Target, a SufE family protein from Planctomycetota: MSGQLTQRIDDLAAEFAELEPRERLELLLEFSEKLPPLPPEFAEQRDQQLGRVQECQTPVYLWTDLVDGRVRIVADVAPEAPTVKGFVSILVELFSGVSPDEVLTAPGDLVQRFGLVDALGMVRMRGLQAIAHHIRRKVAAQMST

Starting antibody Fv: VH: QVQLQESGPGLVKPSETLSLTCTVSGFSLYFYSDHWVRQAPGKGLEWLGVISSLGRTNYNTPFTSRLTISVDTSKNQFSLKLSSVTAADTAVYYCARSLIRSFAHWGQGTLVTVSS VL: EIVLTQSPDFQSVTPKEKVTITCRASQSSSSRLHWYQQKPDQSPKLLIKHASKLLSGIPSRFSGSGSGTDFTLTINSLEAEDAATYYCQQSLLLPSTFGQGTKLEIK

A model of the two together, with the target as the first chain:
């Protein structure tokens, strides 16, 4: 087990720290453009309300599983919520293809580590934290089998 | 100690496809964007395009019909294909990798000459 | 597309002089502007990111300033090894763009 995910989190946090809070939000919106389109089979599940992260007021759909022992995340976020979409895109980039042990041992306070609390406010911060916790819970549940 | 290395043919005939590969080593690799930049002899730097670790691409406007960038994360490689080349495509081609869009890591560059 | 215009295109300079290179953006680039040095037959080298953040290992005689549309690279006491071409690059919008370059030569 390497600390590669923790190092990547620290590197990204350092990049955010070099920006003023408003510029951090602009960078977060830039990340929203990276999220791939939802594959058709997941679009059908989304239409049936499967994958919905209930703890988040913003409509966020996540499918988290293990493929060949590595985390896979598929995500969809309402286009009217670009800051949430940007953060979800960061989570997909951070966690996809990493080991479940790295995901479960990674720091849980990513919104704070990226210096996004002041830019987003408490309601949006809670929603983003819920998304990250949801992913970790899904990974943990799949390791229990 | 990131190292990037371009490889591919140095001579390409007009109307054919220019094909290059960049091999990346010394880096833990899931979050970077991979770029191609070129420099015609005696000219400035021209950004060609980017591919993210999630496979999303963006190409500079003059190249959207001719350029394909792809990535093979299992080999730590990404590739450029530029179709229908002319003498105007003669340049040194650089690969570069960024965490967030500034290019701290560059390959050494490879000259590709387009000539009959 | 954000067009970057550097000034001057070329400057012949004496060692120990203060040198100023400007980069003007066609629309605001916030602080998402970066400076590169390129010596003949070499790859570009990142000197300054985010307008003013000097990379580790770059001599302190280099500095950057500006935001929005007007940016400046300064070399406070030029050394002979600083003879190179300098480029600004914006990373706010895709396509990412470079300035046309500023060539510094030693007299």

The site is mostly helical. It combines acidic residues (Asp11, Glu15, Glu18, Glu23, Glu26, Glu30, Glu33, Glu93) with nonpolar ones (Leu12, Leu27, Phe31, Val92, Leu94), the basic Arg8 and Lys34, and a loop from Leu35 to Pro37. Target residues carry no prefix, while H: and L: mark the antibody's heavy and light chains, each numbered sequentially. All structures and outcomes here come from computation, and none has been checked by experiment.

## Candidate 1

Q: What does H:L54K + L:R32K do to the starting design?

A: It ranks far worse. In the starting design, H:Leu54 of CDR-H2 rests against Pro36, Val92 and Glu93, and L:Arg32 of CDR-L1 forms a salt bridge with Glu30. With the lysines, no reliable pose emerges. A charge may suit the leucine's partly nonpolar surroundings poorly, though either swap could be responsible.

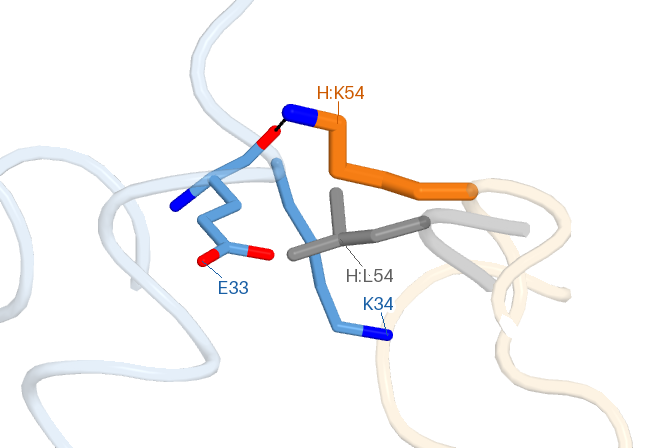
H:L54K near Glu33 and Lys34, with the old binder overlaid on the new pose, the old side chain gray, the new one orange and target residues blue. Throughout, dashed lines are the polar contacts of just the one model drawn; the text counts only contacts that most of the models share.

## Candidate 2

Q: How does H:I100H + H:R101Y fare in CDR-H3?

A: The pair is predicted to be very harmful. H:Ile100 ordinarily touches Glu15, Leu27 and Phe31, while H:Arg101 pairs with Glu30. The antibody's placement now becomes uncertain, perhaps because it gives up both an aliphatic contact and a complementary charge.

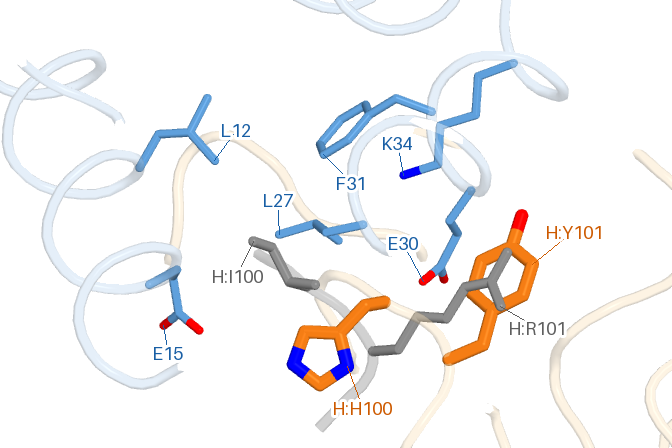
H:I100H + H:R101Y with Leu12, Glu15, Leu27, Glu30, Phe31 and Lys34.

## Candidate 3

Q: What about H:L99K + H:S102P in the same loop?

A: This candidate ranks better and becomes the parent sequence. H:Leu99 lies against Asp11 and Glu15, whereas the lysine holds no steady contact, and neither residue at H:102 has one. Elsewhere, H:Tyr32 and H:Ser52 gain hydrogen bonds to Lys34, H:Leu54 trades Pro36 for Leu35, and H:Arg56 loses its bond to Glu33. Lysine may suit the acidic neighborhood and proline may stiffen the loop, but their effects cannot be separated.

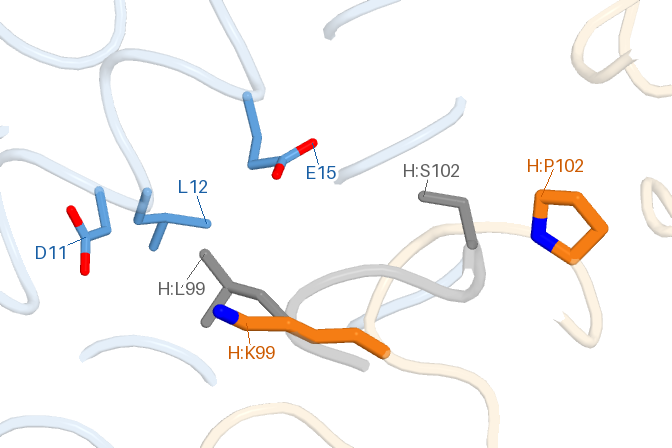
H:L99K + H:S102P with Asp11, Leu12 and Glu15.

## Candidate 4

Q: Where does H:Y32F + H:R56W rank?

A: Far below the parent sequence. There, the backbone of H:Tyr32 in CDR-H1 bonds to Lys34, and H:Arg56 in CDR-H2 runs along Lys34, Leu35 and Pro36, bonding to the Leu35 backbone. The candidate removes a positive charge close to Lys85, yet yields no trustworthy pose. A rigid indole may fit this stretch badly.

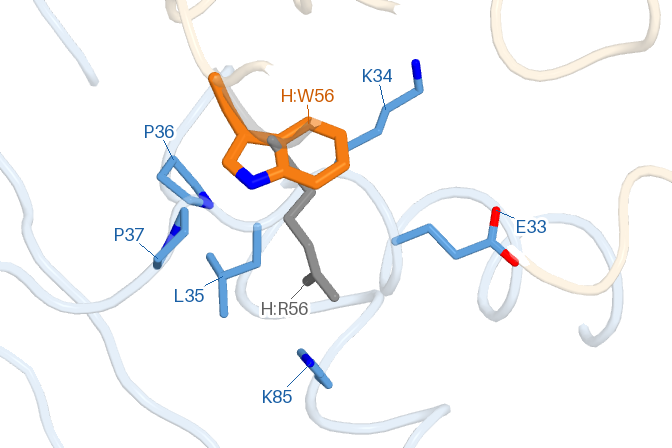
H:R56W beside the stretch from Glu33 to Pro37, and Lys85.

## Candidate 5

Q: What follows from H:S52D + H:K99W?

A: The prediction is strongly harmful. In CDR-H2, H:Ser52 touches Lys34 and bonds to its backbone, and aspartate does neither. Tryptophan reaches Leu12, Glu15 and Phe31, where the lysine has no steady partner. The pose shifts, bringing H:Ser28 to Gln7, Arg8 and Asp11 while H:Phe31 leaves Leu12, Phe31 and Leu94. The new contacts apparently do not repay that lost nonpolar packing.

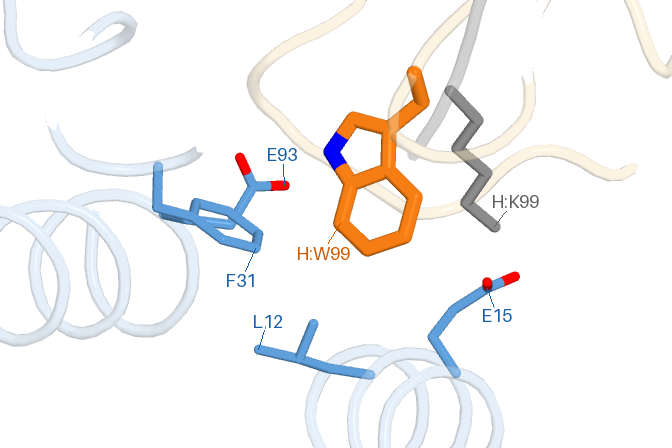
H:K99W with Leu12, Glu15, Phe31 and Glu93.

## Candidate 6

Q: How does CDR-H2 respond to H:S52Q + H:L54R?

A: The design ranks far worse. In the parent sequence, H:Ser52 meets Lys34, and H:Leu54 sits among Lys34, Leu35, Ser89 and Glu93. The longer side chains leave the complex without a dependable arrangement. Crowding, or repulsion between the arginine and Lys34, could explain this.

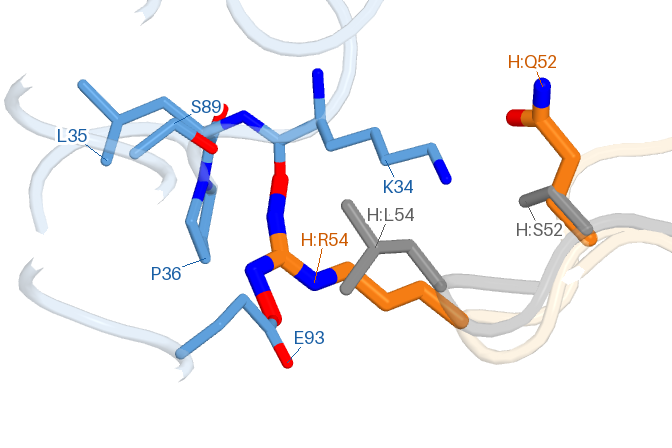
H:S52Q + H:L54R with Lys34, Leu35, Pro36, Ser89 and Glu93, the old binder overlaid on the new pose.

## Candidate 7

Q: What is the effect of H:L54Y + L:R32N?

A: It is predicted to be very harmful. The swaps replace the leucine between Leu35 and Glu93 and the arginine paired with Glu30, and the resulting pose is too uncertain to read. Tyrosine may be too large for the leucine's place, though the light-chain swap could also contribute.

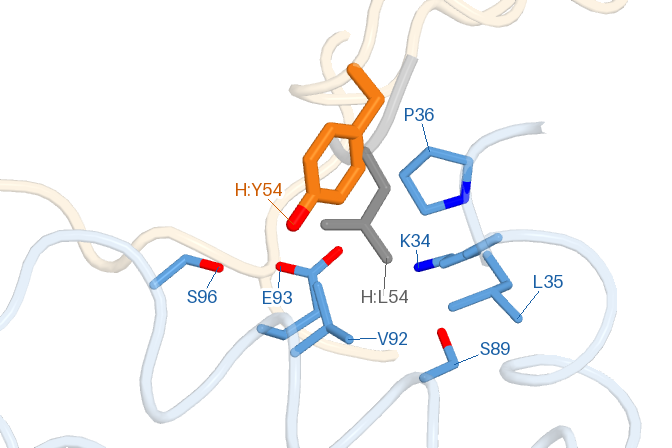
H:L54Y with Lys34, Leu35, Pro36, Ser89, Val92 and Glu93.

## Candidate 8

Q: What comes of H:A104S + L:P95S, in CDR-H3 and CDR-L3?

A: The pair ranks far better and joins H:L99K + H:S102P in the parent sequence. Neither position has a steady target contact before or after. Elsewhere, H:Lys99 settles against Glu15, H:Leu54 returns from Leu35 to Pro36, and H:Arg56 regains the Glu33 backbone, while H:Tyr32 and H:Ser52 lose their bonds to Lys34. The benefit is presumably indirect, through loop shape, and cannot be assigned to either serine alone.

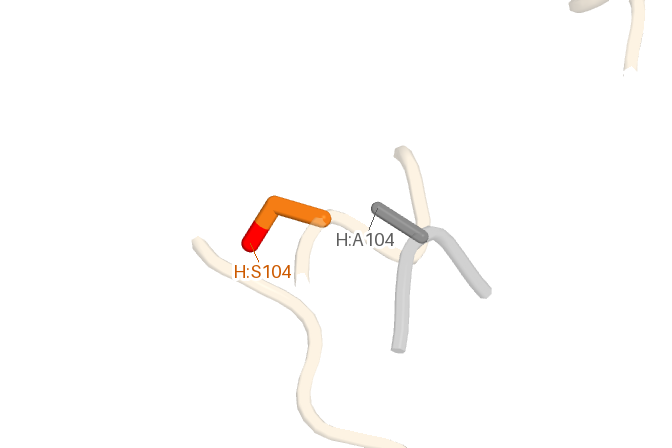
H:A104S, with no target residue near enough to draw.

## Candidate 9

Q: What happens with H:Y30F + H:F31Y in CDR-H1?

A: The rank is about the same, so the parent sequence stays. H:Phe30 keeps the tyrosine's contact with Arg8 and adds Glu93 and Leu94. H:Phe31 lies against Leu12, Phe31, Glu93 and Leu94, whereas H:Tyr31 keeps Leu12, touches Glu15 and bonds to Asp11 and Lys34. The rings seem to redistribute the work, one covering part of what the other leaves.

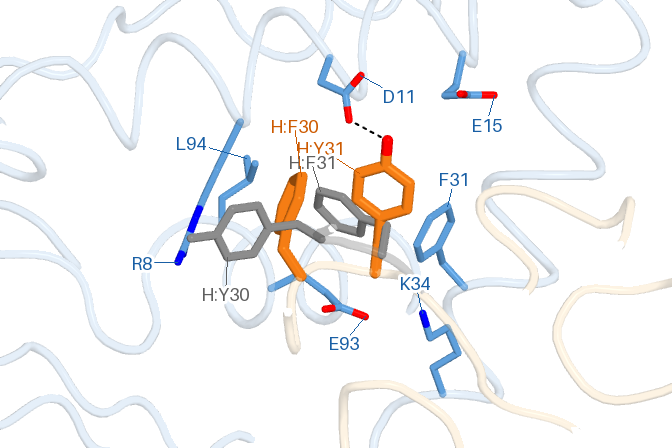
H:Y30F + H:F31Y with Arg8, Asp11, Glu15, Phe31, Lys34, Glu93 and Leu94.

## Candidate 10

Q: How does H:S52N + L:S31R compare?

A: It ranks far worse. H:Ser52 only grazes Lys34 in this parent sequence, and asparagine makes fuller contact. In CDR-L1, L:Ser31 touches Glu23 and bonds to it through its backbone, and arginine exchanges that bond for a salt bridge. These contacts look favorable and do not explain the result.

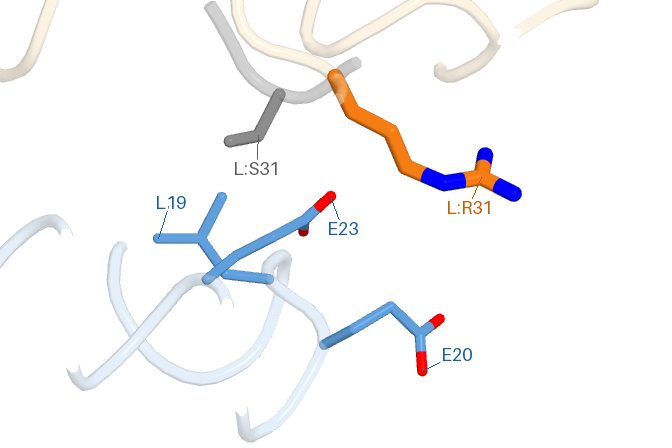
L:S31R with Leu19, Glu20 and Glu23.

## Candidate 11

Q: What does H:S52G + L:R32Y bring?

A: The swaps are predicted to be harmless, with no gain to carry forward. Glycine, like serine, merely brushes Lys34. L:Tyr32 replaces salt bridges to Glu26 and Glu30 with a hydrogen bond to Glu26. Meanwhile H:Tyr30 gains Asp11 and H:Lys99 loses Glu15. The charge at L:32 appears dispensable, at least in this combination.

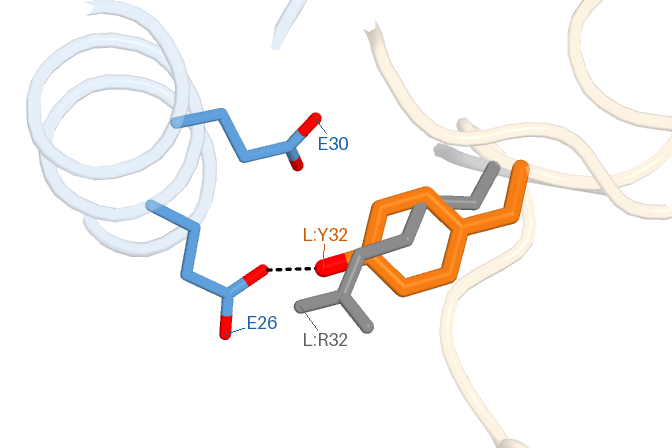
L:R32Y with Glu26 and Glu30.

## Candidate 12

Q: And if the combination is L:R32Y + L:L93V?

A: Then it ranks worse. The arginine's salt bridges go again, and this time the tyrosine hardly reaches Glu26. In CDR-L3, L:Leu93 spans Leu27, Glu30, Phe31 and Lys34. Valine keeps Glu30, including the backbone hydrogen bond, and Lys34, but falls short of Leu27 and Phe31. That nonpolar loss is a plausible cause, though it is not isolated.

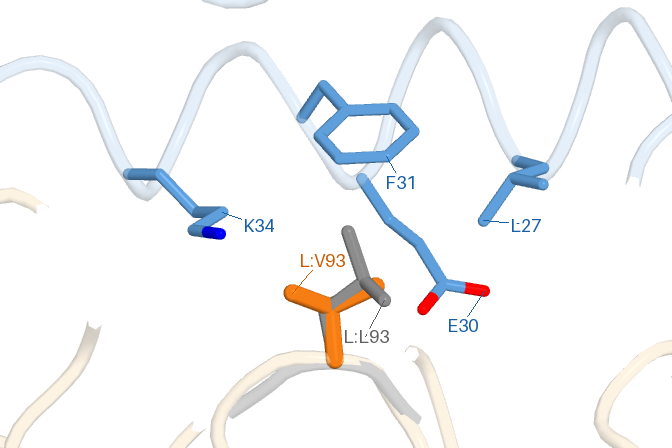
L:L93V with Leu27, Glu30, Phe31 and Lys34.

## Candidate 13

Q: Where does H:R101N + L:L93V land?

A: It is predicted to be harmful. H:Arg101 leans on Leu27 and pairs with Glu30, while asparagine keeps no steady contact. Valine again lets go of Leu27 and Phe31, and L:Arg32 loses its bridge to Glu26. New light-chain contacts with Leu19 and Glu23 seem not to offset the thinner coverage around Leu27.

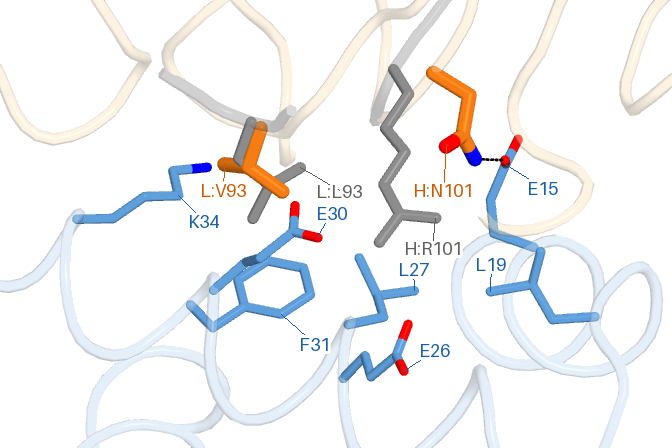
H:R101N + L:L93V with Glu15, Leu19, Glu26, Leu27, Glu30, Phe31 and Lys34.

## Candidate 14

Q: What is the verdict on H:Y30N + L:L92N?

A: The rank hardly moves, and the parent sequence is retained. H:Asn30 touches Arg8 as tyrosine does, and L:Asn92 in CDR-L3 touches Glu30 as leucine does. Both partners are charged, which may be why neither position needs a large hydrophobic side chain.

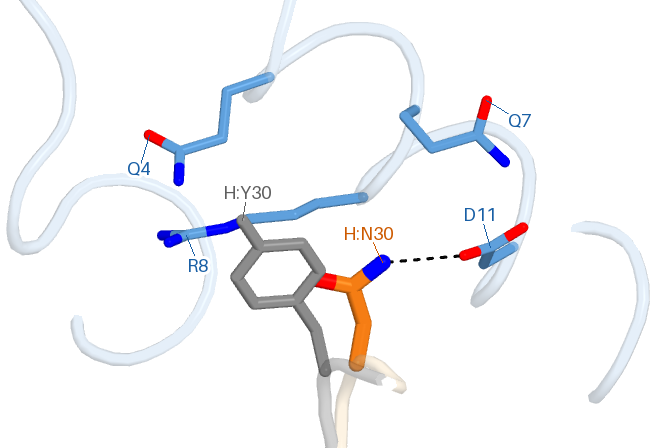
H:Y30N with Gln4, Gln7, Arg8 and Asp11.

## Candidate 15

Q: How does H:L54V + H:R56N turn out?

A: It is predicted to be harmless, ranking about level, and is not kept. Valine preserves the leucine's contacts with Lys34, Pro36 and Glu93 but misses Val92. Asparagine retains only Lys34, giving up the arginine's bonds to the Glu33 and Leu35 backbone. Gains by L:Ser30 at Glu23 and L:His50 at Leu19 may compensate. Smaller side chains seem easier to accommodate here than larger ones.

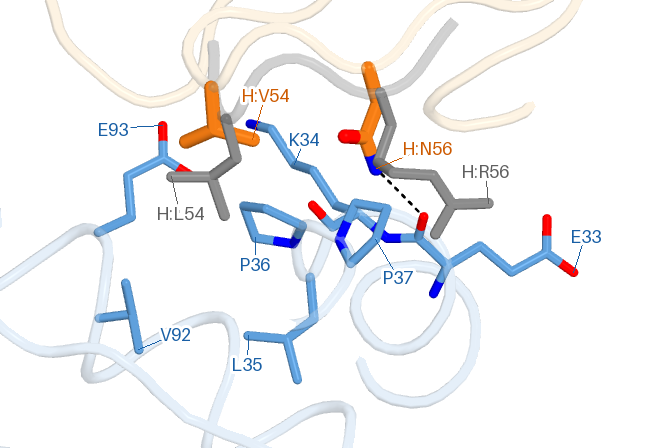
H:L54V + H:R56N with the stretch from Glu33 to Pro37, Val92 and Glu93.

## Candidate 16

Q: What results from H:S52N + L:K49N?

A: A far worse rank. H:Asn52 again presses on Lys34, and the framework swap at L:49 removes a salt bridge to Glu18. H:Phe31 also loses its backbone bond to Glu93, H:Leu54 leaves Lys34, and H:Lys99 leaves Glu15. Every candidate that enlarges H:Ser52 ranks far worse, which suggests limited room, although each carries a second swap.

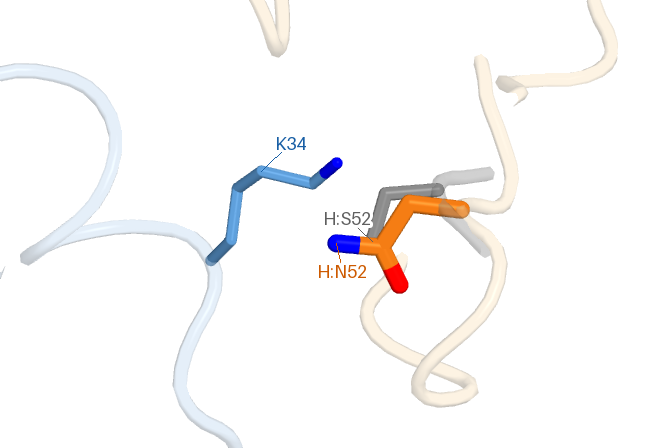
H:S52N beside Lys34.

## What this target wants

The best design is candidate 8, which carries H:L99K + H:S102P + H:A104S + L:P95S. It ranks far better than the start, and its interface is predicted with confidence.

Final sequence: VH: QVQLQESGPGLVKPSETLSLTCTVSGFSLYFYSDHWVRQAPGKGLEWLGVISSLGRTNYNTPFTSRLTISVDTSKNQFSLKLSSVTAADTAVYYCARSKIRPFSHWGQGTLVTVSS VL: EIVLTQSPDFQSVTPKEKVTITCRASQSSSSRLHWYQQKPDQSPKLLIKHASKLLSGIPSRFSGSGSGTDFTLTINSLEAEDAATYYCQQSLLLSSTFGQGTKLEIK

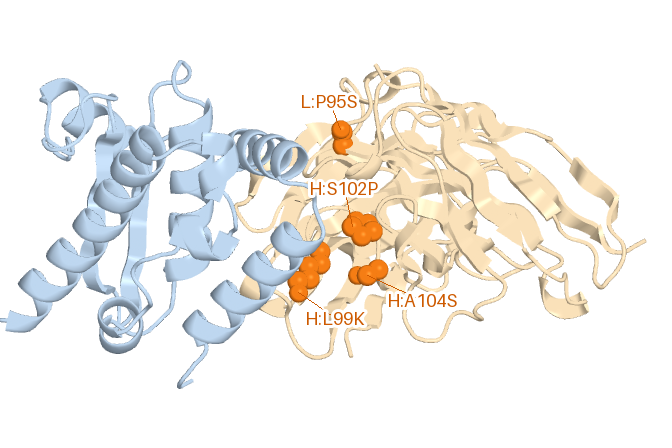
The final complex, with the target pale blue, the antibody pale orange and side chains that differ from the start as orange spheres.

The predictions favor nonpolar contacts bordered by positive charge. The nonpolar part calls for an aromatic ring at H:31 near Leu12, a compact aliphatic residue at H:54 against Pro36, and the reach of leucine at L:93 toward Leu27 and Phe31, with H:Ile100 also on Leu27. In the modelled border, H:Lys99 pairs with Asp11, H:Arg101 with Glu30, L:Arg32 with Glu26 and Glu30, and L:Lys49 and L:Lys53 with Glu18.

They also favor serine or glycine at H:52, along with H:Pro102, H:Ser104 and L:Ser95, which make no steady contact and whose individual contributions are unknown. There is some freedom at H:30 and L:92, and tyrosine at L:32 or asparagine at H:56 can be tolerated in certain pairings.

With the caution that every swap comes paired with another, the predictions argue against enlarging H:52, placing charged or aromatic residues at H:54, putting tryptophan at H:56 or H:99, shortening L:Leu93, and removing the charge at H:101 or L:49.